Design review of a nanobody against a putative bacterial methylated DNA-protein cysteine methyltransferase

The starting design was a 120-residue nanobody (VHH), modeled against a helix and neighboring loops of a putative methylated DNA-protein cysteine methyltransferase from bacteria. All structures and effects on binding described here were computed, and none has been tested by experiment.

Target sequence, which may be one domain of the protein: MTTSMGEFRSRVLDLVARIPVGRVMTYGQLALLAGSAGNARQVGFIMQGLAESELPWQRVINAQGAISTYKVGFGETQRALLEAEGVSFDESGRCDLTRLQWWPDREDEQPALL

Starting binder sequence: QVQLVESGGALVQPGGSLRLSCAASGRTSSIVLIRWYRQAPGKEREWVAYILMSTGTKLYEDSVKGRFTISRDDARNTVYLQMNSLKPEDTAVYYCAALTLEGGGNKTYWGQGTQVTVSS

Predicted starting complex, target first:
């Protein structure tokens, strides 16, 4: 499945914009849904360009349910935004993806474990 | 909905000190953090320090650690940046910004900027 970089970027931005308050998506999930499975690294690059934007970039995390932006100086910002949305992190810095991961194409996600 | 008013920028000699103030008004309870940025001539704007409203946690960019201190006075809705041991490299326009969470997205409110010049 081949998507131009401009189309891929646009699809990633559209997906990120749609993530509901208090829900998250992973980099790999975004890559898959934007049409380039396995391209999580490129999603990470796109997300770095969104820091300080009004898009809800904070709602994108790694596959372990953890924040990966500490290296670029926005990890504490991301955590503060997610906590303000009601997301909790355990002692290892991980949130519960089984409750929080959002899948936009599912007609009815059964009530998340709140 | 949030207004920020900055003050304290001045011309100082190397090794001197300044305290910048960022007074917040409006819906201040929606503020997640307040961050100081600076922008030197010909350079991209960079963050300097920020303080999380929920925990009071303070974070600093490496080039200012040990020299700058961010603090807040909740009674006055004011955040301060105490800048010590100033260097010519610290010359920049300093901005404060309030990051709020509104609806489904982020919103950043900016102050007007205040000039800090470190020069003999």

Residues are numbered sequentially along each chain, not by an antibody scheme. On the target helix, binder V32 lay against A80 and L81, binder L33 against T77, binder L52 against A80 and binder L59 against E76. Binder R35 and Y50 both hydrogen-bonded to target T77. From CDR3, binder L99 and L101 covered the helix around target L81, A84 and E85. On the target loops, binder G104 met R59, binder N106 held E54, L55 and Q58, binder K107 formed a salt bridge with E54, and binder Y37, in the framework, hydrogen-bonded to E52. Each design was compared with the parent sequence, meaning the best design up to that point.

With R35->Q + L101->R, affinity for the target was predicted to fall sharply. In the parent sequence, binder R35 in CDR1 rested on target F74 while bonding to T77, and binder L101 lay against target A84 and E85. The variant could not be placed reliably, so its contacts were unknown. It lost a positive charge at one site and gained one at another, and neither substitution could be blamed alone.

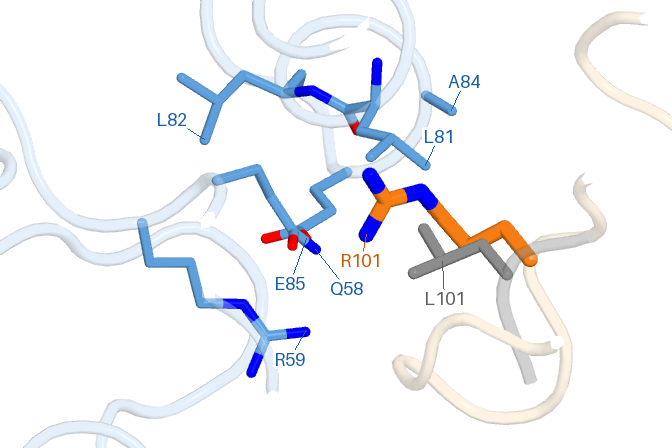
L101->R is laid onto the parent's pose near target L81, A84 and E85, with the old side chain gray, the new one orange and target residues blue. Dashes in these pictures mark polar contacts in a single prediction; the text counts only contacts that most of the models share.

The computed affinity of the V32->F + N106->V design sank far below that of the parent sequence. Binder V32 had fitted against target A80 and L81, while binder N106 had hydrogen-bonded to target Q58 and the backbones of E54 and L55. Valine has no side-chain group for such bonds, and phenylalanine may have crowded the helix, but no dependable pose emerged to support either explanation.

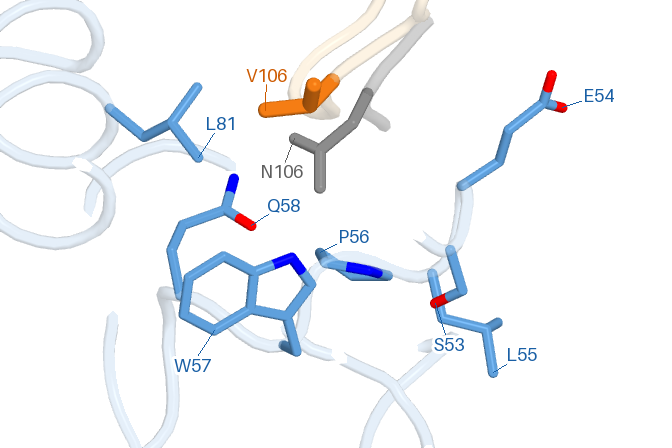
N106->V is laid onto the parent's pose beside target E54, L55 and Q58.

The binder was changed by R35->M, and a severe impairment of predicted binding followed. The model gave no trustworthy placement. Methionine keeps a long, flexible chain but lacks arginine's charged, hydrogen-bonding tip, which suggested that nonpolar contact with target F74 would not be enough without the charge or the bond to target T77.

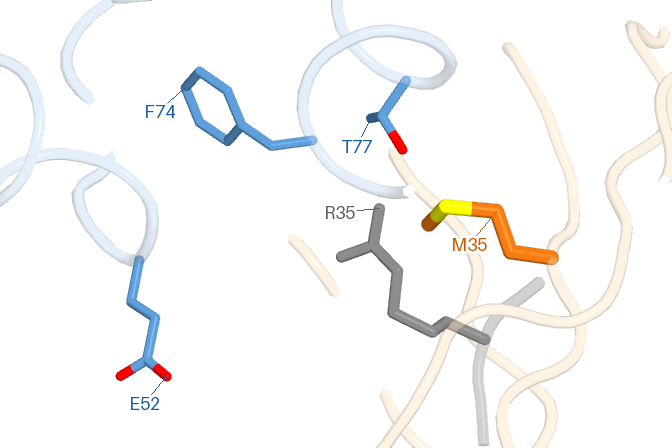
R35->M is shown with target E52, F74 and T77.

In the R35->K + L59->G design, modeled recognition of the target was poorer than in the parent sequence. Lysine kept the charge with less reach toward target T77, and glycine removed the side chain that had leaned on target E76. The loss was milder than with methionine, hinting that positive charge helped at binder position 35, although the pose was uncertain and the two effects could not be separated.

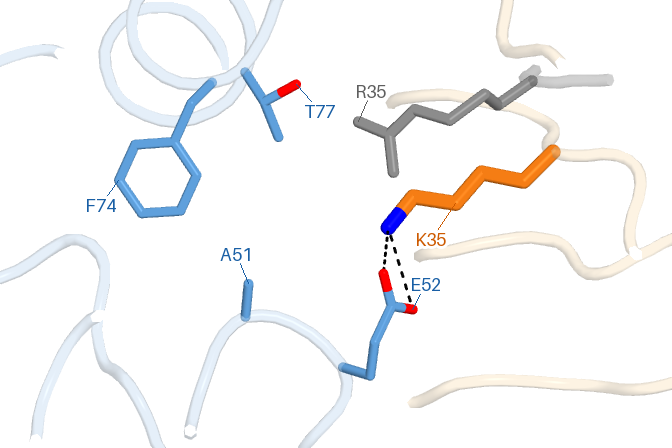
R35->K is shown with target A51, E52, F74 and T77.

Binding after R35->Y was predicted to be greatly reduced. Tyrosine could in principle offer a ring to target F74 and a hydroxyl to T77, yet the variant found no convincing position on the target. A rigid, neutral ring was apparently a poor stand-in for arginine's flexible reach and charge.

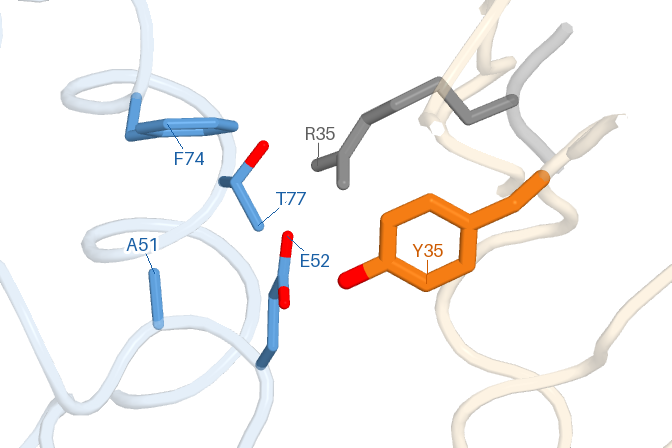
R35->Y is shown near target E52, F74 and T77.

Set against the parent sequence, the L52->N + G104->M design was expected to bind far more weakly. Binder L52 had covered target A80, and the backbone of binder G104 had hydrogen-bonded to target R59. A polar amide may have suited the alanine poorly, or methionine may have disturbed CDR3. With no reliable complex to inspect, the cause stayed open.

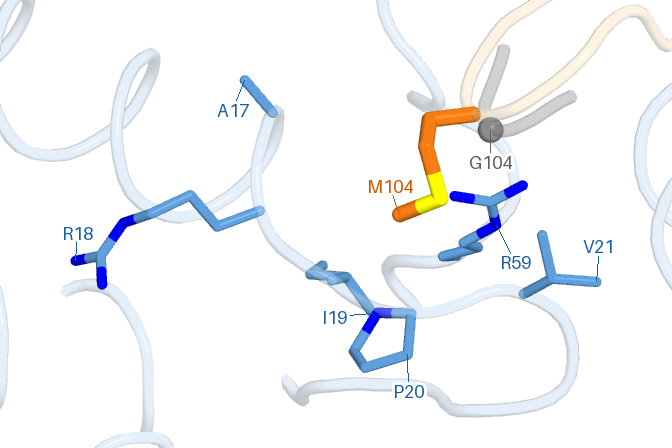
G104->M is shown with target A17, R18, V21 and R59.

With S29->E, affinity was predicted to stay about where it was. Neither serine nor glutamate at this CDR1 position kept a lasting contact with the target, so the added charge probably had little to act on. The starting design remained the parent sequence.

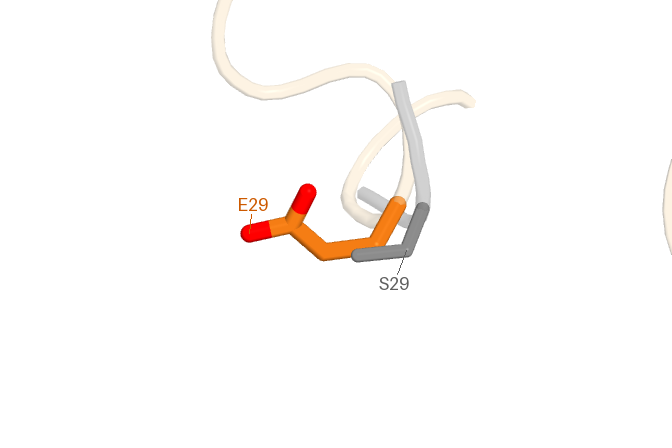
S29->E is shown with no target residue close enough to draw.

The estimated affinity of the L59->N design dropped below that of the parent sequence. Binder L59 in CDR2 had rested on target E76, whereas asparagine only grazed target G73. Binder L52 picked up contact with E76, but the design still lost ground and was set aside. Glutamate has a nonpolar stem beneath its charge, which leucine probably covered better than a small polar side chain could.

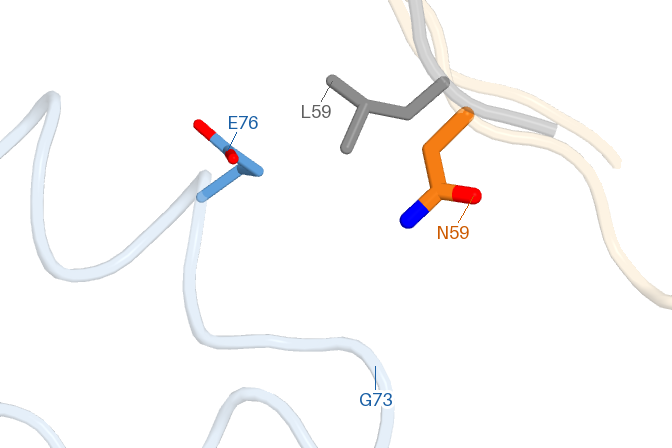
L59->N is shown with target G73 and E76.

The binder was changed by L52->I, and a large enhancement of predicted binding followed. Leucine at this CDR2 position had touched target A80, while isoleucine reached both E76 and A80, one helical turn apart. The two side chains are the same size, but isoleucine branches closer to the backbone, so the gain probably came from a better match of shape. This design became the parent sequence.

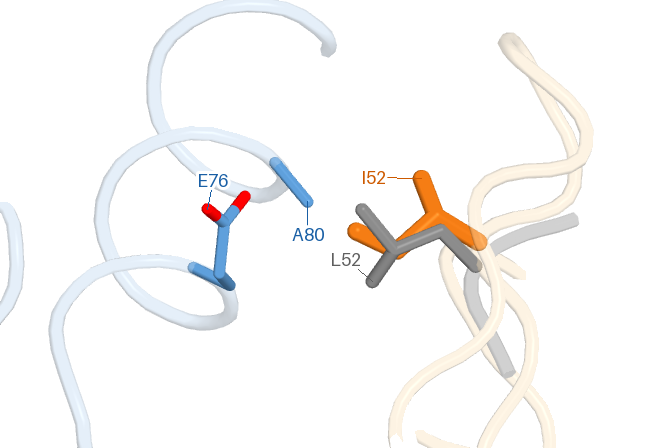
L52->I is shown with target E76 and A80.

In the G104->K + G105->F design, computed recognition of the target improved over the parent sequence. Binder K104 kept the backbone hydrogen bond to target R59. Binder G105 had only brushed target E54, but phenylalanine settled against target A17, E54, L55 and P56. Covering this largely nonpolar patch was a plausible source of the gain, though the pair did not isolate it. Both substitutions were carried forward.

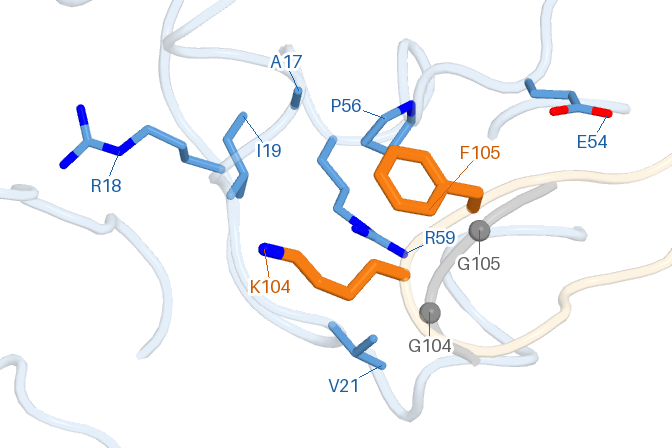
G104->K + G105->F is shown with target A17, R18, E54, P56 and R59.

Binding after K104->I was reduced, by the model's estimate. Isoleucine preserved the backbone bond to target R59 and added contact with target R18. Elsewhere, binder R35 gained a salt bridge to target E52, and binder Y37 came to rest against the same residue. These added contacts did not explain the loss, and lysine was retained.

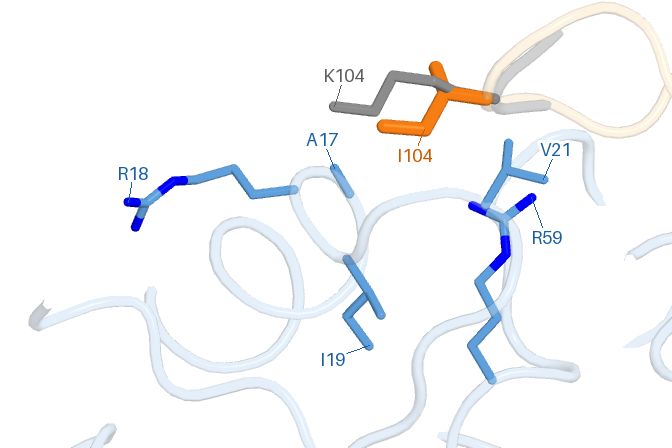
K104->I is shown with target R18, V21 and R59.

Compared with the parent sequence, the F105->H design was predicted to bind more weakly. Histidine only skimmed target E54 and gave up the contacts with target A17, L55 and P56. Its smaller, more polar ring seemed less able to cover the patch, which supported a role for binder F105 in the earlier gain. Phenylalanine stayed.

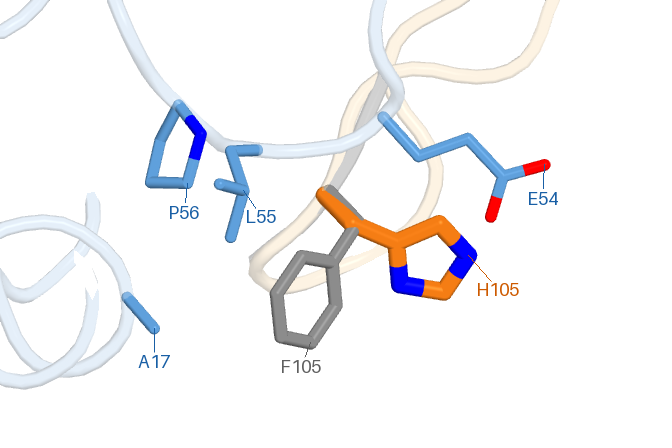
F105->H is shown with target A17, E54, L55 and P56.

With V32->Q, affinity was expected to decrease steeply. Valine in CDR1 had spanned target A80 and L81, but glutamine kept only L81. Binder Y50 gained a hydrogen bond to the backbone of target G73, which did not offset the loss. A longer, polar side chain was probably ill suited to this nonpolar face of the helix, and the substitution was dropped.

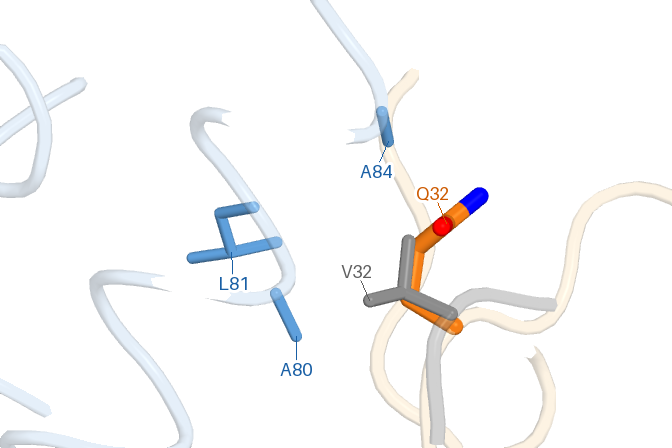
V32->Q is shown with target A80, L81 and A84.

The modeled affinity of the L101->I design rose above that of the parent sequence. Leucine had lain against target A84 and E85, whereas isoleucine met L81 and E85, and binder K104 gained contact with target R18. Trading an alanine for a leucine as partner may have consolidated the hydrophobic cluster around target L81. The substitution was carried forward.

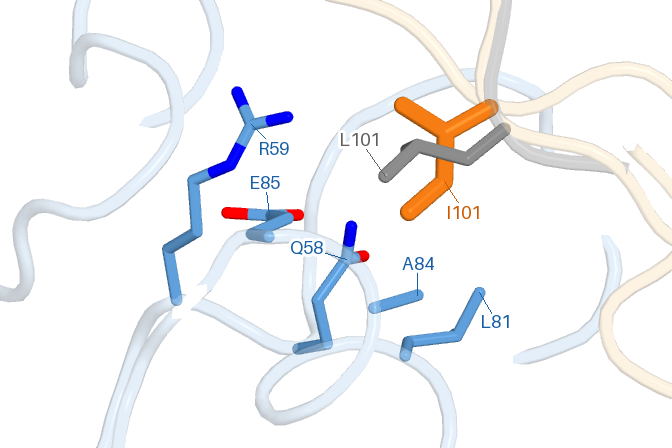
L101->I is shown with target L81, A84 and E85.

The binder was changed by L33->S, and the predicted result was a large impairment of binding. Leucine in CDR1 had pressed against target T77, while serine made no persistent contact. The shorter side chain probably uncovered the threonine, and may also have exposed its hydrogen bonds with the binder to water. Leucine was kept.

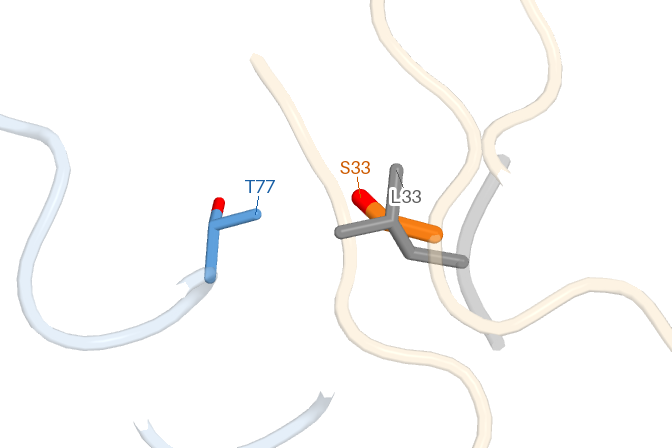
L33->S is shown with target T77.

In the T100->L design, predicted recognition of the target was better than in the parent sequence. Neither residue at this CDR3 position held a stable contact with the target, so the contacts offered no explanation, although an effect on the shape of the loop was possible. The substitution was kept.

That design was the best overall, carrying L52->I + T100->L + L101->I + G104->K + G105->F. It was predicted to bind far better than the starting design, and its interface was modeled with confidence.

Final binder sequence: QVQLVESGGALVQPGGSLRLSCAASGRTSSIVLIRWYRQAPGKEREWVAYIIMSTGTKLYEDSVKGRFTISRDDARNTVYLQMNSLKPEDTAVYYCAALLIEGKFNKTYWGQGTQVTVSS

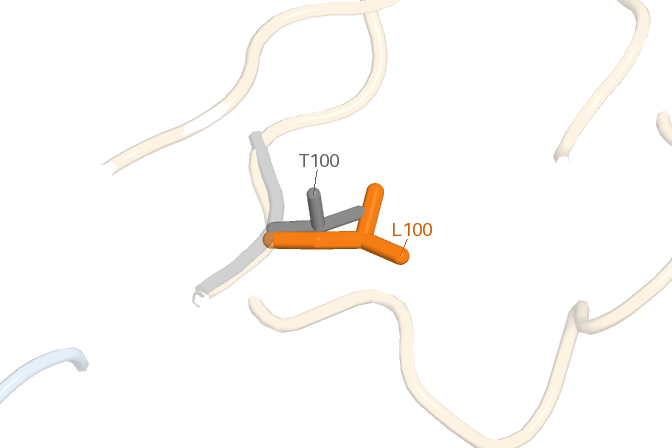
T100->L is shown with no target residue near enough to draw.



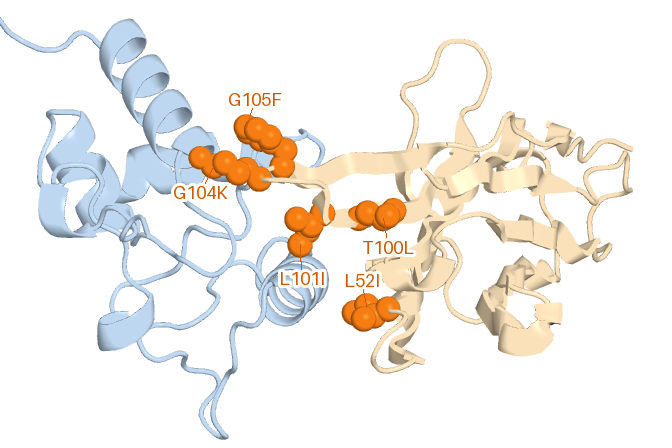
The whole final complex is shown with the target pale blue, the binder pale orange and the side chains that differ from the start as orange spheres.

On the target helix, the predictions favored aliphatic side chains of closely matched shape: binder V32 over target A80 and L81, binder I52 and L59 at target E76, and binder L99 and I101 around target L81. Isoleucine outperformed leucine at binder positions 52 and 101. Target T77 was the polar anchor, covered by binder L33 and hydrogen-bonded by binder R35 and Y50, and every design that replaced R35 fared worse.

On the target loops, the predictions favored a large nonpolar ring at binder position 105, against target L55, P56 and nearby A17. They preferred lysine to isoleucine at binder position 104, where the final model showed hydrogen bonds to target R59 and the backbone of R18. Binder N106 kept its bonds to target E54, L55 and Q58 and appeared worth preserving, though it was never changed alone, and binder Y50 and L99 were never varied. The models argued against polar replacements at binder positions 32, 33, 59 and 105, and against judging a substitution only by the contacts it added.